# Editing a nanobody against a Bacillota restriction endonuclease

The target, a Bacillota restriction endonuclease or possibly one domain of it: MQEEADAEFNHNDFIQQAKSMVEDAIGHLDPWEMQDLVAGILRAMGYQVRVSPKGPDGGVDILAHKDAFGFEKPVVKVQVKHRKDTSSAPEIQQLLGASPMGGSCIFVATGGFKSTAVKVAQQNDVKLIDLPGLADLLTDWYESLPNETKALIPMKKVYVPFK

The starting nanobody, numbered sequentially along its chain: QVQLVESGGGSVQAGGSLRLSCAASGVTSDLYLMGWFRQAPGKQREFVAAIRLRRGTLYYADSVKGRFTITRDNAKNTMYLQMDSLKPEDTAVYYCNASRDFFIPSTDDYWGQGTQVTVSS

All structures and binding outcomes here are computed predictions, not measurements.

## R54→L + F103→L

Q: The starting design is the reference, the one to beat. Its R54, in CDR2, forms a salt bridge with target D140 and a backbone hydrogen bond with K19. Its F103, in CDR3, rests on target K127 and I129. How would you rate R54→L + F103→L for predicted binding?

A: Very harmful, most likely. No reliable complex emerges. Leucine offers neither arginine's charge nor phenylalanine's flat ring, and either loss could matter.

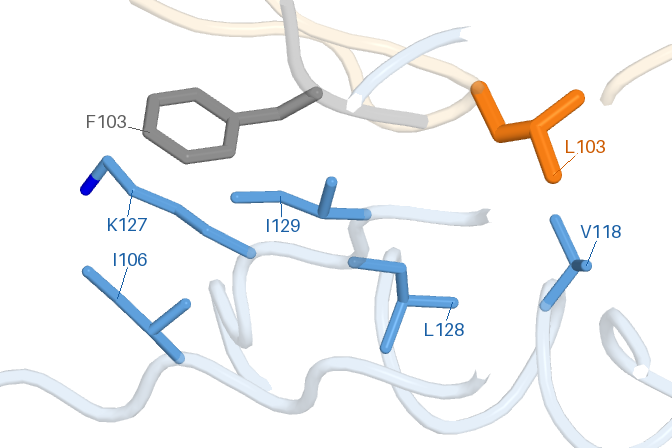
F103→L overlaid on the earlier pose near target K127, L128 and I129, with the old side chain gray, the new one orange and target residues blue. The close-ups each come from a single predicted structure, whose polar contacts are dashed; the description keeps to bonds found in a majority of the models.

## R54→A + T57→R

Q: Binder R54 pairs with target D140, while T57, also in CDR2, sits against target P132. Which direction does predicted binding move with R54→A + T57→R?

A: Sharply downward, and the nanobody's placement becomes uncertain. Alanine cannot make the salt bridge, and a long arginine may fit poorly where a compact threonine meets the proline. The two effects cannot be separated.

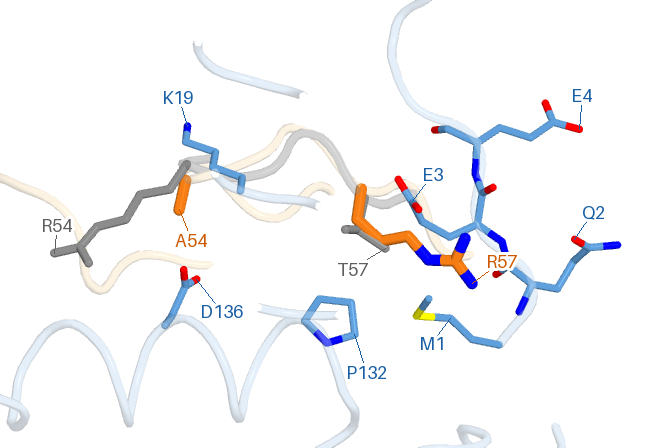
R54→A + T57→R overlaid on the earlier pose, with target K19, P132 and D136.

## R52→S + L58→K

Q: In the binder's CDR2, R52 forms a salt bridge with target D130 and leans on P132, while L58 has no consistent partner. Is it true that R52→S + L58→K would impair recognition of the target?

A: True, recognition is predicted to suffer badly, with no dependable binding position. Serine is too short and uncharged to stand in for arginine. That makes R52→S the likelier cause, though the lysine may contribute.

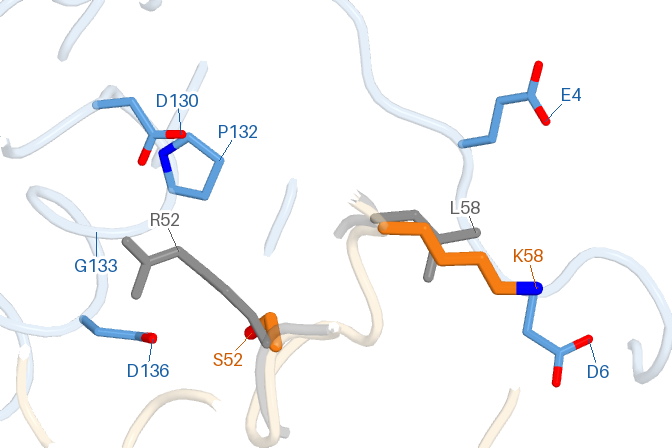
R52→S + L58→K overlaid on the earlier pose, with target D130, P132 and D136.

## Y59→N

Q: Binder Y59, in CDR2, lies against target D130 and hydrogen-bonds to it. In which direction would you predict Y59→N shifts affinity?

A: Downward; predicted affinity drops steeply, and the complex is poorly defined. Asparagine can also donate a hydrogen bond, but it probably lacks the reach and packing surface to engage D130 as tyrosine does.

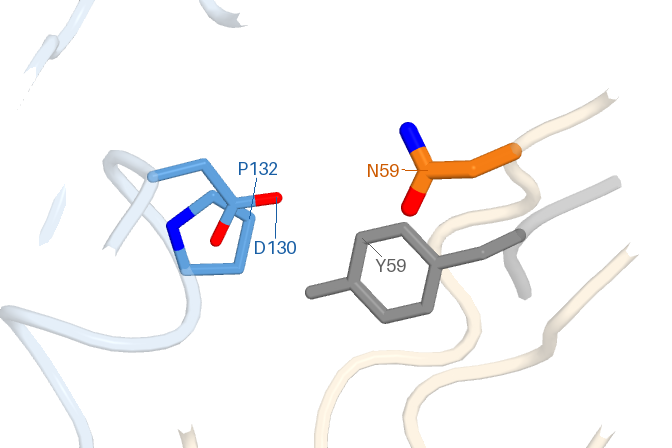
Y59→N beside target D130 and P132.

## R55→G

Q: Binder R55, in CDR2, forms salt bridges with target E23 and D136, hydrogen-bonds to the K19 backbone, and packs against K19, P132, A135 and D136. How does the R55→G variant stack up against the reference on predicted binding?

A: Ahead of it, so this becomes the reference. Glycine only grazes target Q16 and K19, but binder R52 and R54 both gain salt bridges to D136, and R54 packs against it too. Removing one of three clustered arginines may relieve crowding and let the others reach the acid. A residue with many contacts can still be worth replacing.

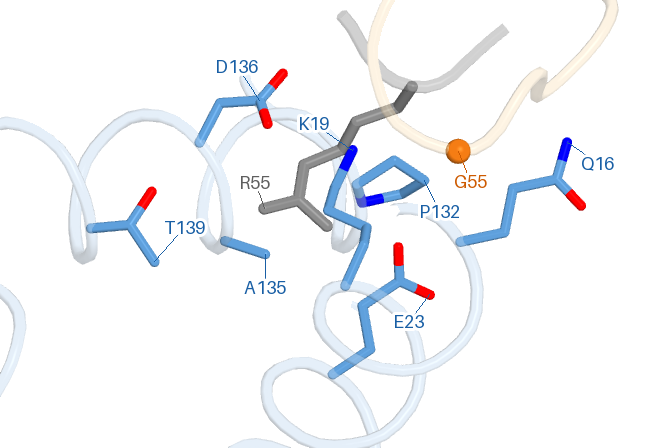
R55→G among target Q16, K19, E23, P132 and D136.

## T57→V

Q: Binder T57 rests on target P132. Should I expect T57→V to boost binding?

A: No, expect a large decline, with no trustworthy placement on the target. Valine has nearly threonine's shape and ought to suit a proline, so the contacts do not explain this. The lost hydroxyl may help shape CDR2.

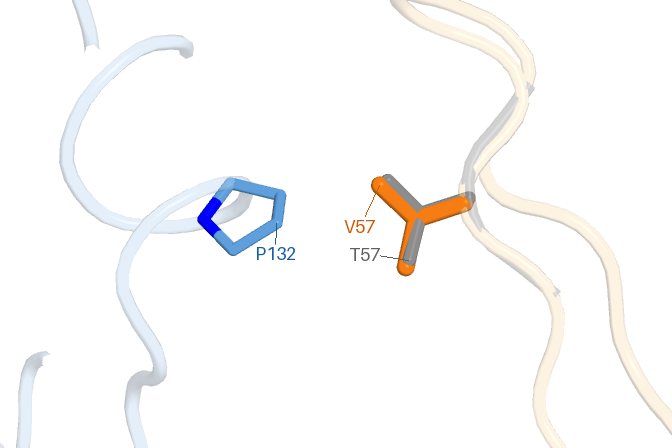
T57→V overlaid on the earlier pose, next to target P132.

## Y32→W + F102→V

Q: Binder Y32, in CDR1, packs against target D136 and D140 and hydrogen-bonds to D140. Binder F102, in CDR3, touches target D136 and L137. What rating would you give Y32→W + F102→V for predicted binding?

A: Beneficial, most likely, and both edits enter the reference. W32 keeps the packing without the hydrogen bond, and V102 settles against target I129 and L137. Binder R54 loses its contacts with D136 and D140, yet the variant still gains. A small branched side chain may suit the nonpolar I129 and L137 surface, but neither edit is tested alone.

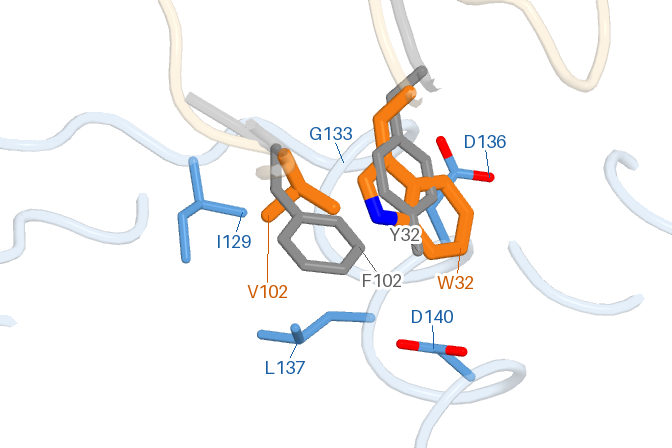
Y32→W + F102→V beside target I129, D136, L137 and D140.

## F103→P + P105→T

Q: In the binder's CDR3, F103 covers target K127 and I129, and P105 meets target V118 and Q122. Which way does predicted binding go with F103→P + P105→T?

A: Far downward; the prediction settles on no clear complex. An aromatic ring disappears and a proline effectively moves along the loop. That could distort the backbone of binder I104, which hydrogen-bonds to the target strand at L128.

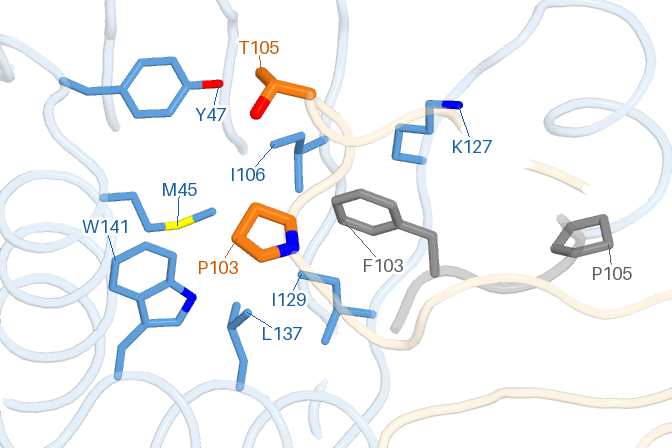
F103→P + P105→T overlaid on the earlier pose, with target K127, I129 and L137.

## F103→R

Q: The ring of binder F103 lies on target K127 and I129. The claim is that F103→R would impair recognition. True?

A: True, a severe loss is predicted, and the docking becomes unreliable. Arginine would bring a positive charge up to a lysine and an isoleucine. An uncharged ring is probably a better partner for their hydrocarbon portions.

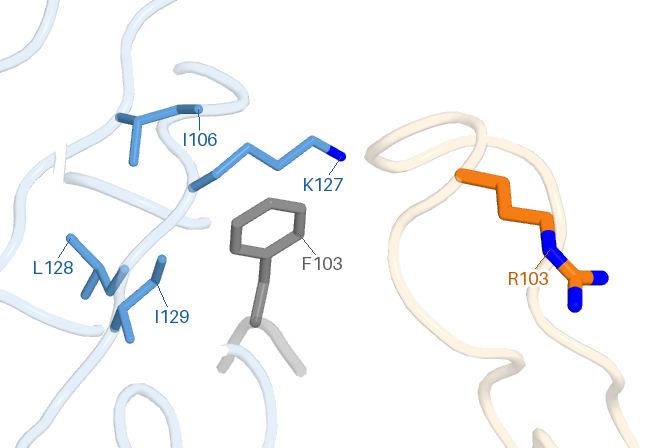
F103→R overlaid on the earlier pose, near target K127, L128 and I129.

## D30→S + G55→S

Q: Binder D30, in CDR1, has no lasting target contact, and G55 only brushes target I15, Q16 and K19. What shift in affinity would you predict for D30→S + G55→S?

A: Downward; affinity likely falls a long way, and no convincing complex forms. Such sparse contacts do not account for it. Glycine may allow a backbone turn that serine resists, or D30 may support its own loop.

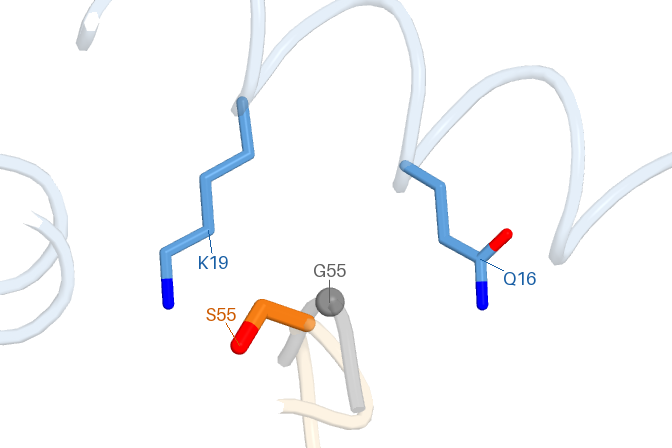
G55→S overlaid on the earlier pose, near target Q16 and K19.

## Y59→F + I104→H

Q: Binder Y59 hydrogen-bonds to target D130 and packs against it. Binder I104, in CDR3, rests on target L128, and their backbones share a hydrogen bond. Where does Y59→F + I104→H stand against the reference on predicted binding?

A: Far behind it, with the binding position left in doubt. Phenylalanine keeps the ring but drops the hydroxyl that serves D130. Histidine could keep the backbone bond, though its polar ring may sit poorly by leucine. Either edit could be responsible.

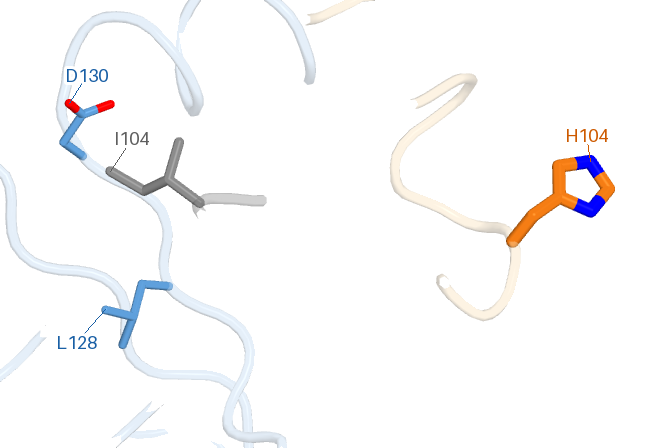
I104→H overlaid on the earlier pose, beside target L128 and D130.

## V102→E + T107→Q

Q: In the binder's CDR3, V102 packs against target I129 and L137, while T107 makes no regular contact. Should I expect a boost in binding from V102→E + T107→Q?

A: No, expect a steep decline and no well-defined complex. Glutamate would put a negative charge on a nonpolar patch next to target D136. That is the more plausible cause, although T107→Q is not isolated.

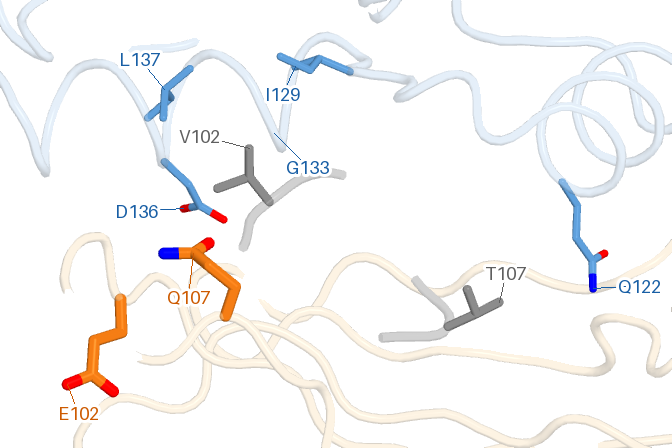
V102→E + T107→Q overlaid on the earlier pose, with target Q122, I129, D136 and L137.

## R52→N + T57→M

Q: Binder R52 forms salt bridges with target D130 and D136, though it also lies near the like-charged K19. Both R52 and binder T57 touch target P132. How do you rate R52→N + T57→M as a change to predicted binding?

A: Strongly harmful, most likely; the nanobody finds no secure position. Asparagine would remove the repulsion from K19, but also the salt bridges, which may be worth more. Methionine adds length at a position where even valine fares badly.

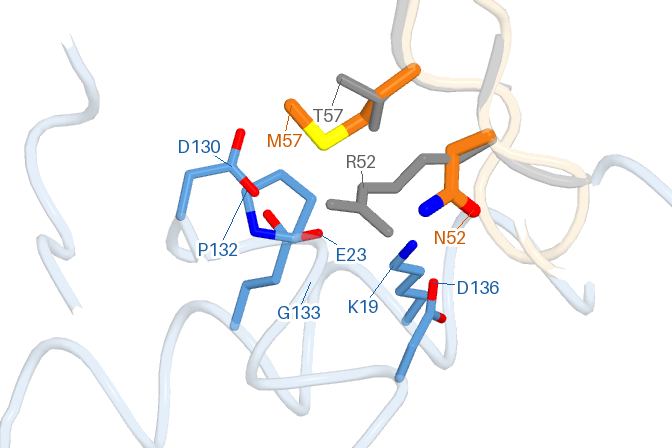
R52→N + T57→M overlaid on the earlier pose, with target K19, D130, P132 and D136.

## W32→Y + F103→W

Q: Binder W32 packs against target D136 and D140, and binder F103 against target K127 and I129. In which direction does W32→Y + F103→W move predicted binding?

A: Upward, and this variant becomes the reference. Y32 recovers its hydrogen bond to D140, while binder R54 regains its packing on D136 and its salt bridges to both aspartates. W103 lies on K127 but no longer on I129. Tyrosine may leave R54 more room, and tryptophan offers the lysine a broad aromatic face, so the gain could come from either.

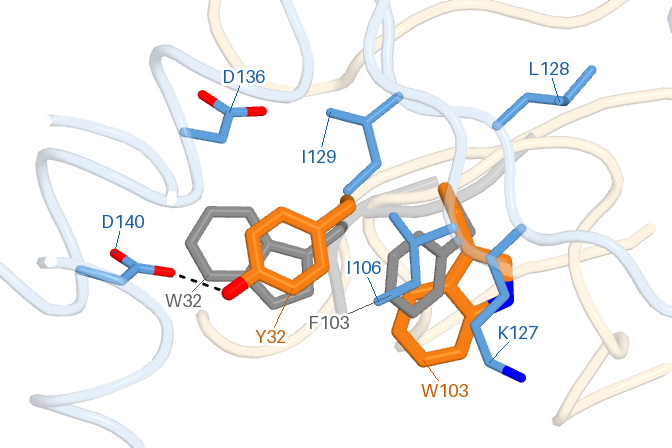
W32→Y + F103→W beside target K127, I129, D136 and D140.

## R54→Q + I104→V

Q: Binder R54 forms salt bridges with target D136 and D140 and a backbone hydrogen bond with K19. Binder I104 pairs its backbone with that of target L128. Would it be true to say that R54→Q + I104→V impairs recognition?

A: True, predicted recognition is much poorer. Both hydrogen bonds survive, but Q54 packs against target I15 and loses the aspartates. The missing charge is a plausible cause. However, the W32 design gains without those salt bridges, so they may not be the whole story, and the smaller valine could contribute.

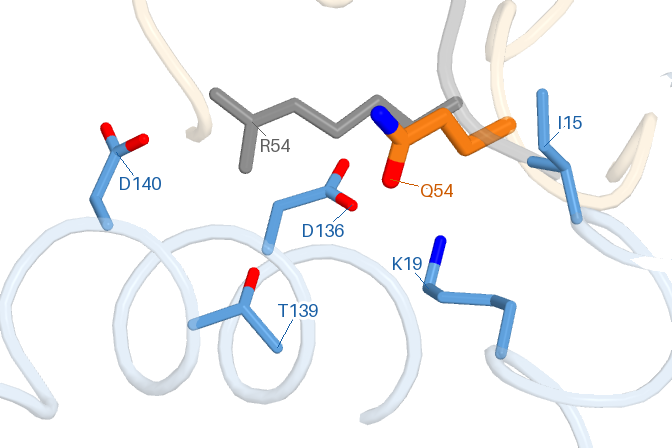
R54→Q among target I15, K19, D136 and D140.

## R54→P + Y59→W

Q: Binder R54 engages target K19, D136 and D140, and binder Y59 hydrogen-bonds to target D130. Which way would you predict R54→P + Y59→W shifts affinity?

A: Downward; a large drop is likely, and the modelled complex is unreliable. Proline removes the charge and constrains the CDR2 backbone. Tryptophan is bulkier than tyrosine and has its hydrogen-bond donor elsewhere. Both could hurt.

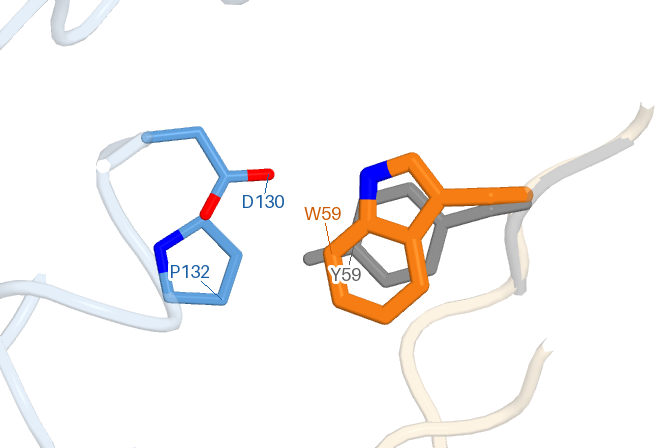
Y59→W overlaid on the earlier pose, near target D130 and P132.

## G55→R + V102→F

Q: Binder G55 makes a backbone hydrogen bond to target Q16, and binder V102 packs against target G133 and L137. How does G55→R + V102→F compare with the reference on predicted binding?

A: Well behind it. R55 recovers its original contacts, including salt bridges to target E23 and D136, and F102 rests on target I129 and L137. But the nanobody shifts: its Y32 stops packing on D140, its R54 stops packing on D136, and its R52 is no longer close to K19. The two bulky side chains may push it out of a better fit, consistent with the earlier gain from R55→G alone.

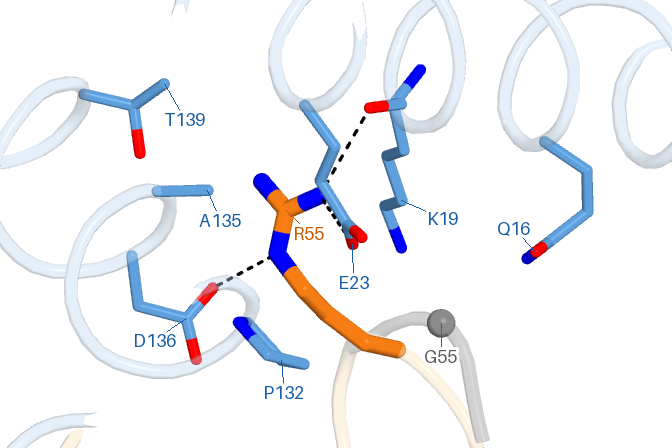
G55→R among target K19, E23, P132 and D136.

## The resulting design

The best design carries R55→G + F102→V + F103→W, with position 32 back at tyrosine. It is predicted to bind far better than the start, through a confidently modelled interface.

Its sequence: QVQLVESGGGSVQAGGSLRLSCAASGVTSDLYLMGWFRQAPGKQREFVAAIRLRGGTLYYADSVKGRFTITRDNAKNTMYLQMDSLKPEDTAVYYCNASRDVWIPSTDDYWGQGTQVTVSS

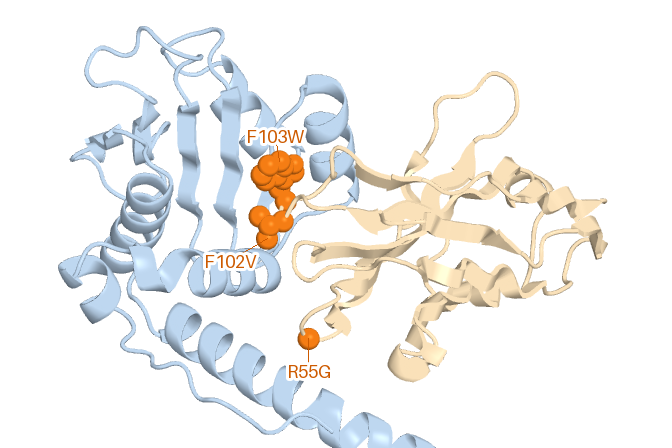
The whole final complex, with the target pale blue, the binder pale orange and the side chains that differ from the start as orange spheres.

## What this target wants from a binder

The predictions favor positive charges and hydrogen-bond donors facing the target's acidic D130, D136 and D140. Binder R52 spans D130 and D136, R54 spans D136 and D140, and Y59 and Y32 hydrogen-bond to D130 and D140 respectively. Every variant replacing R52, R54 or Y59 fares much worse, though only Y59→N is tested alone. Within the same loop, the predictions favor threonine at 57, against target P132, and glycine at 55.

In CDR3, they favor a small nonpolar residue at 102 against target G133 and L137, and an aromatic ring at 103 on K127. The backbone of binder I104 pairs with target L128, and P105 rests on A121 and Q122. Framework residues D62 and N74 add hydrogen bonds to target S115 and N12.

The predictions argue against a third arginine at binder position 55, a charge at 102 or 103, and moving the CDR3 proline. Even a swap as mild as T57→V carries a large predicted cost.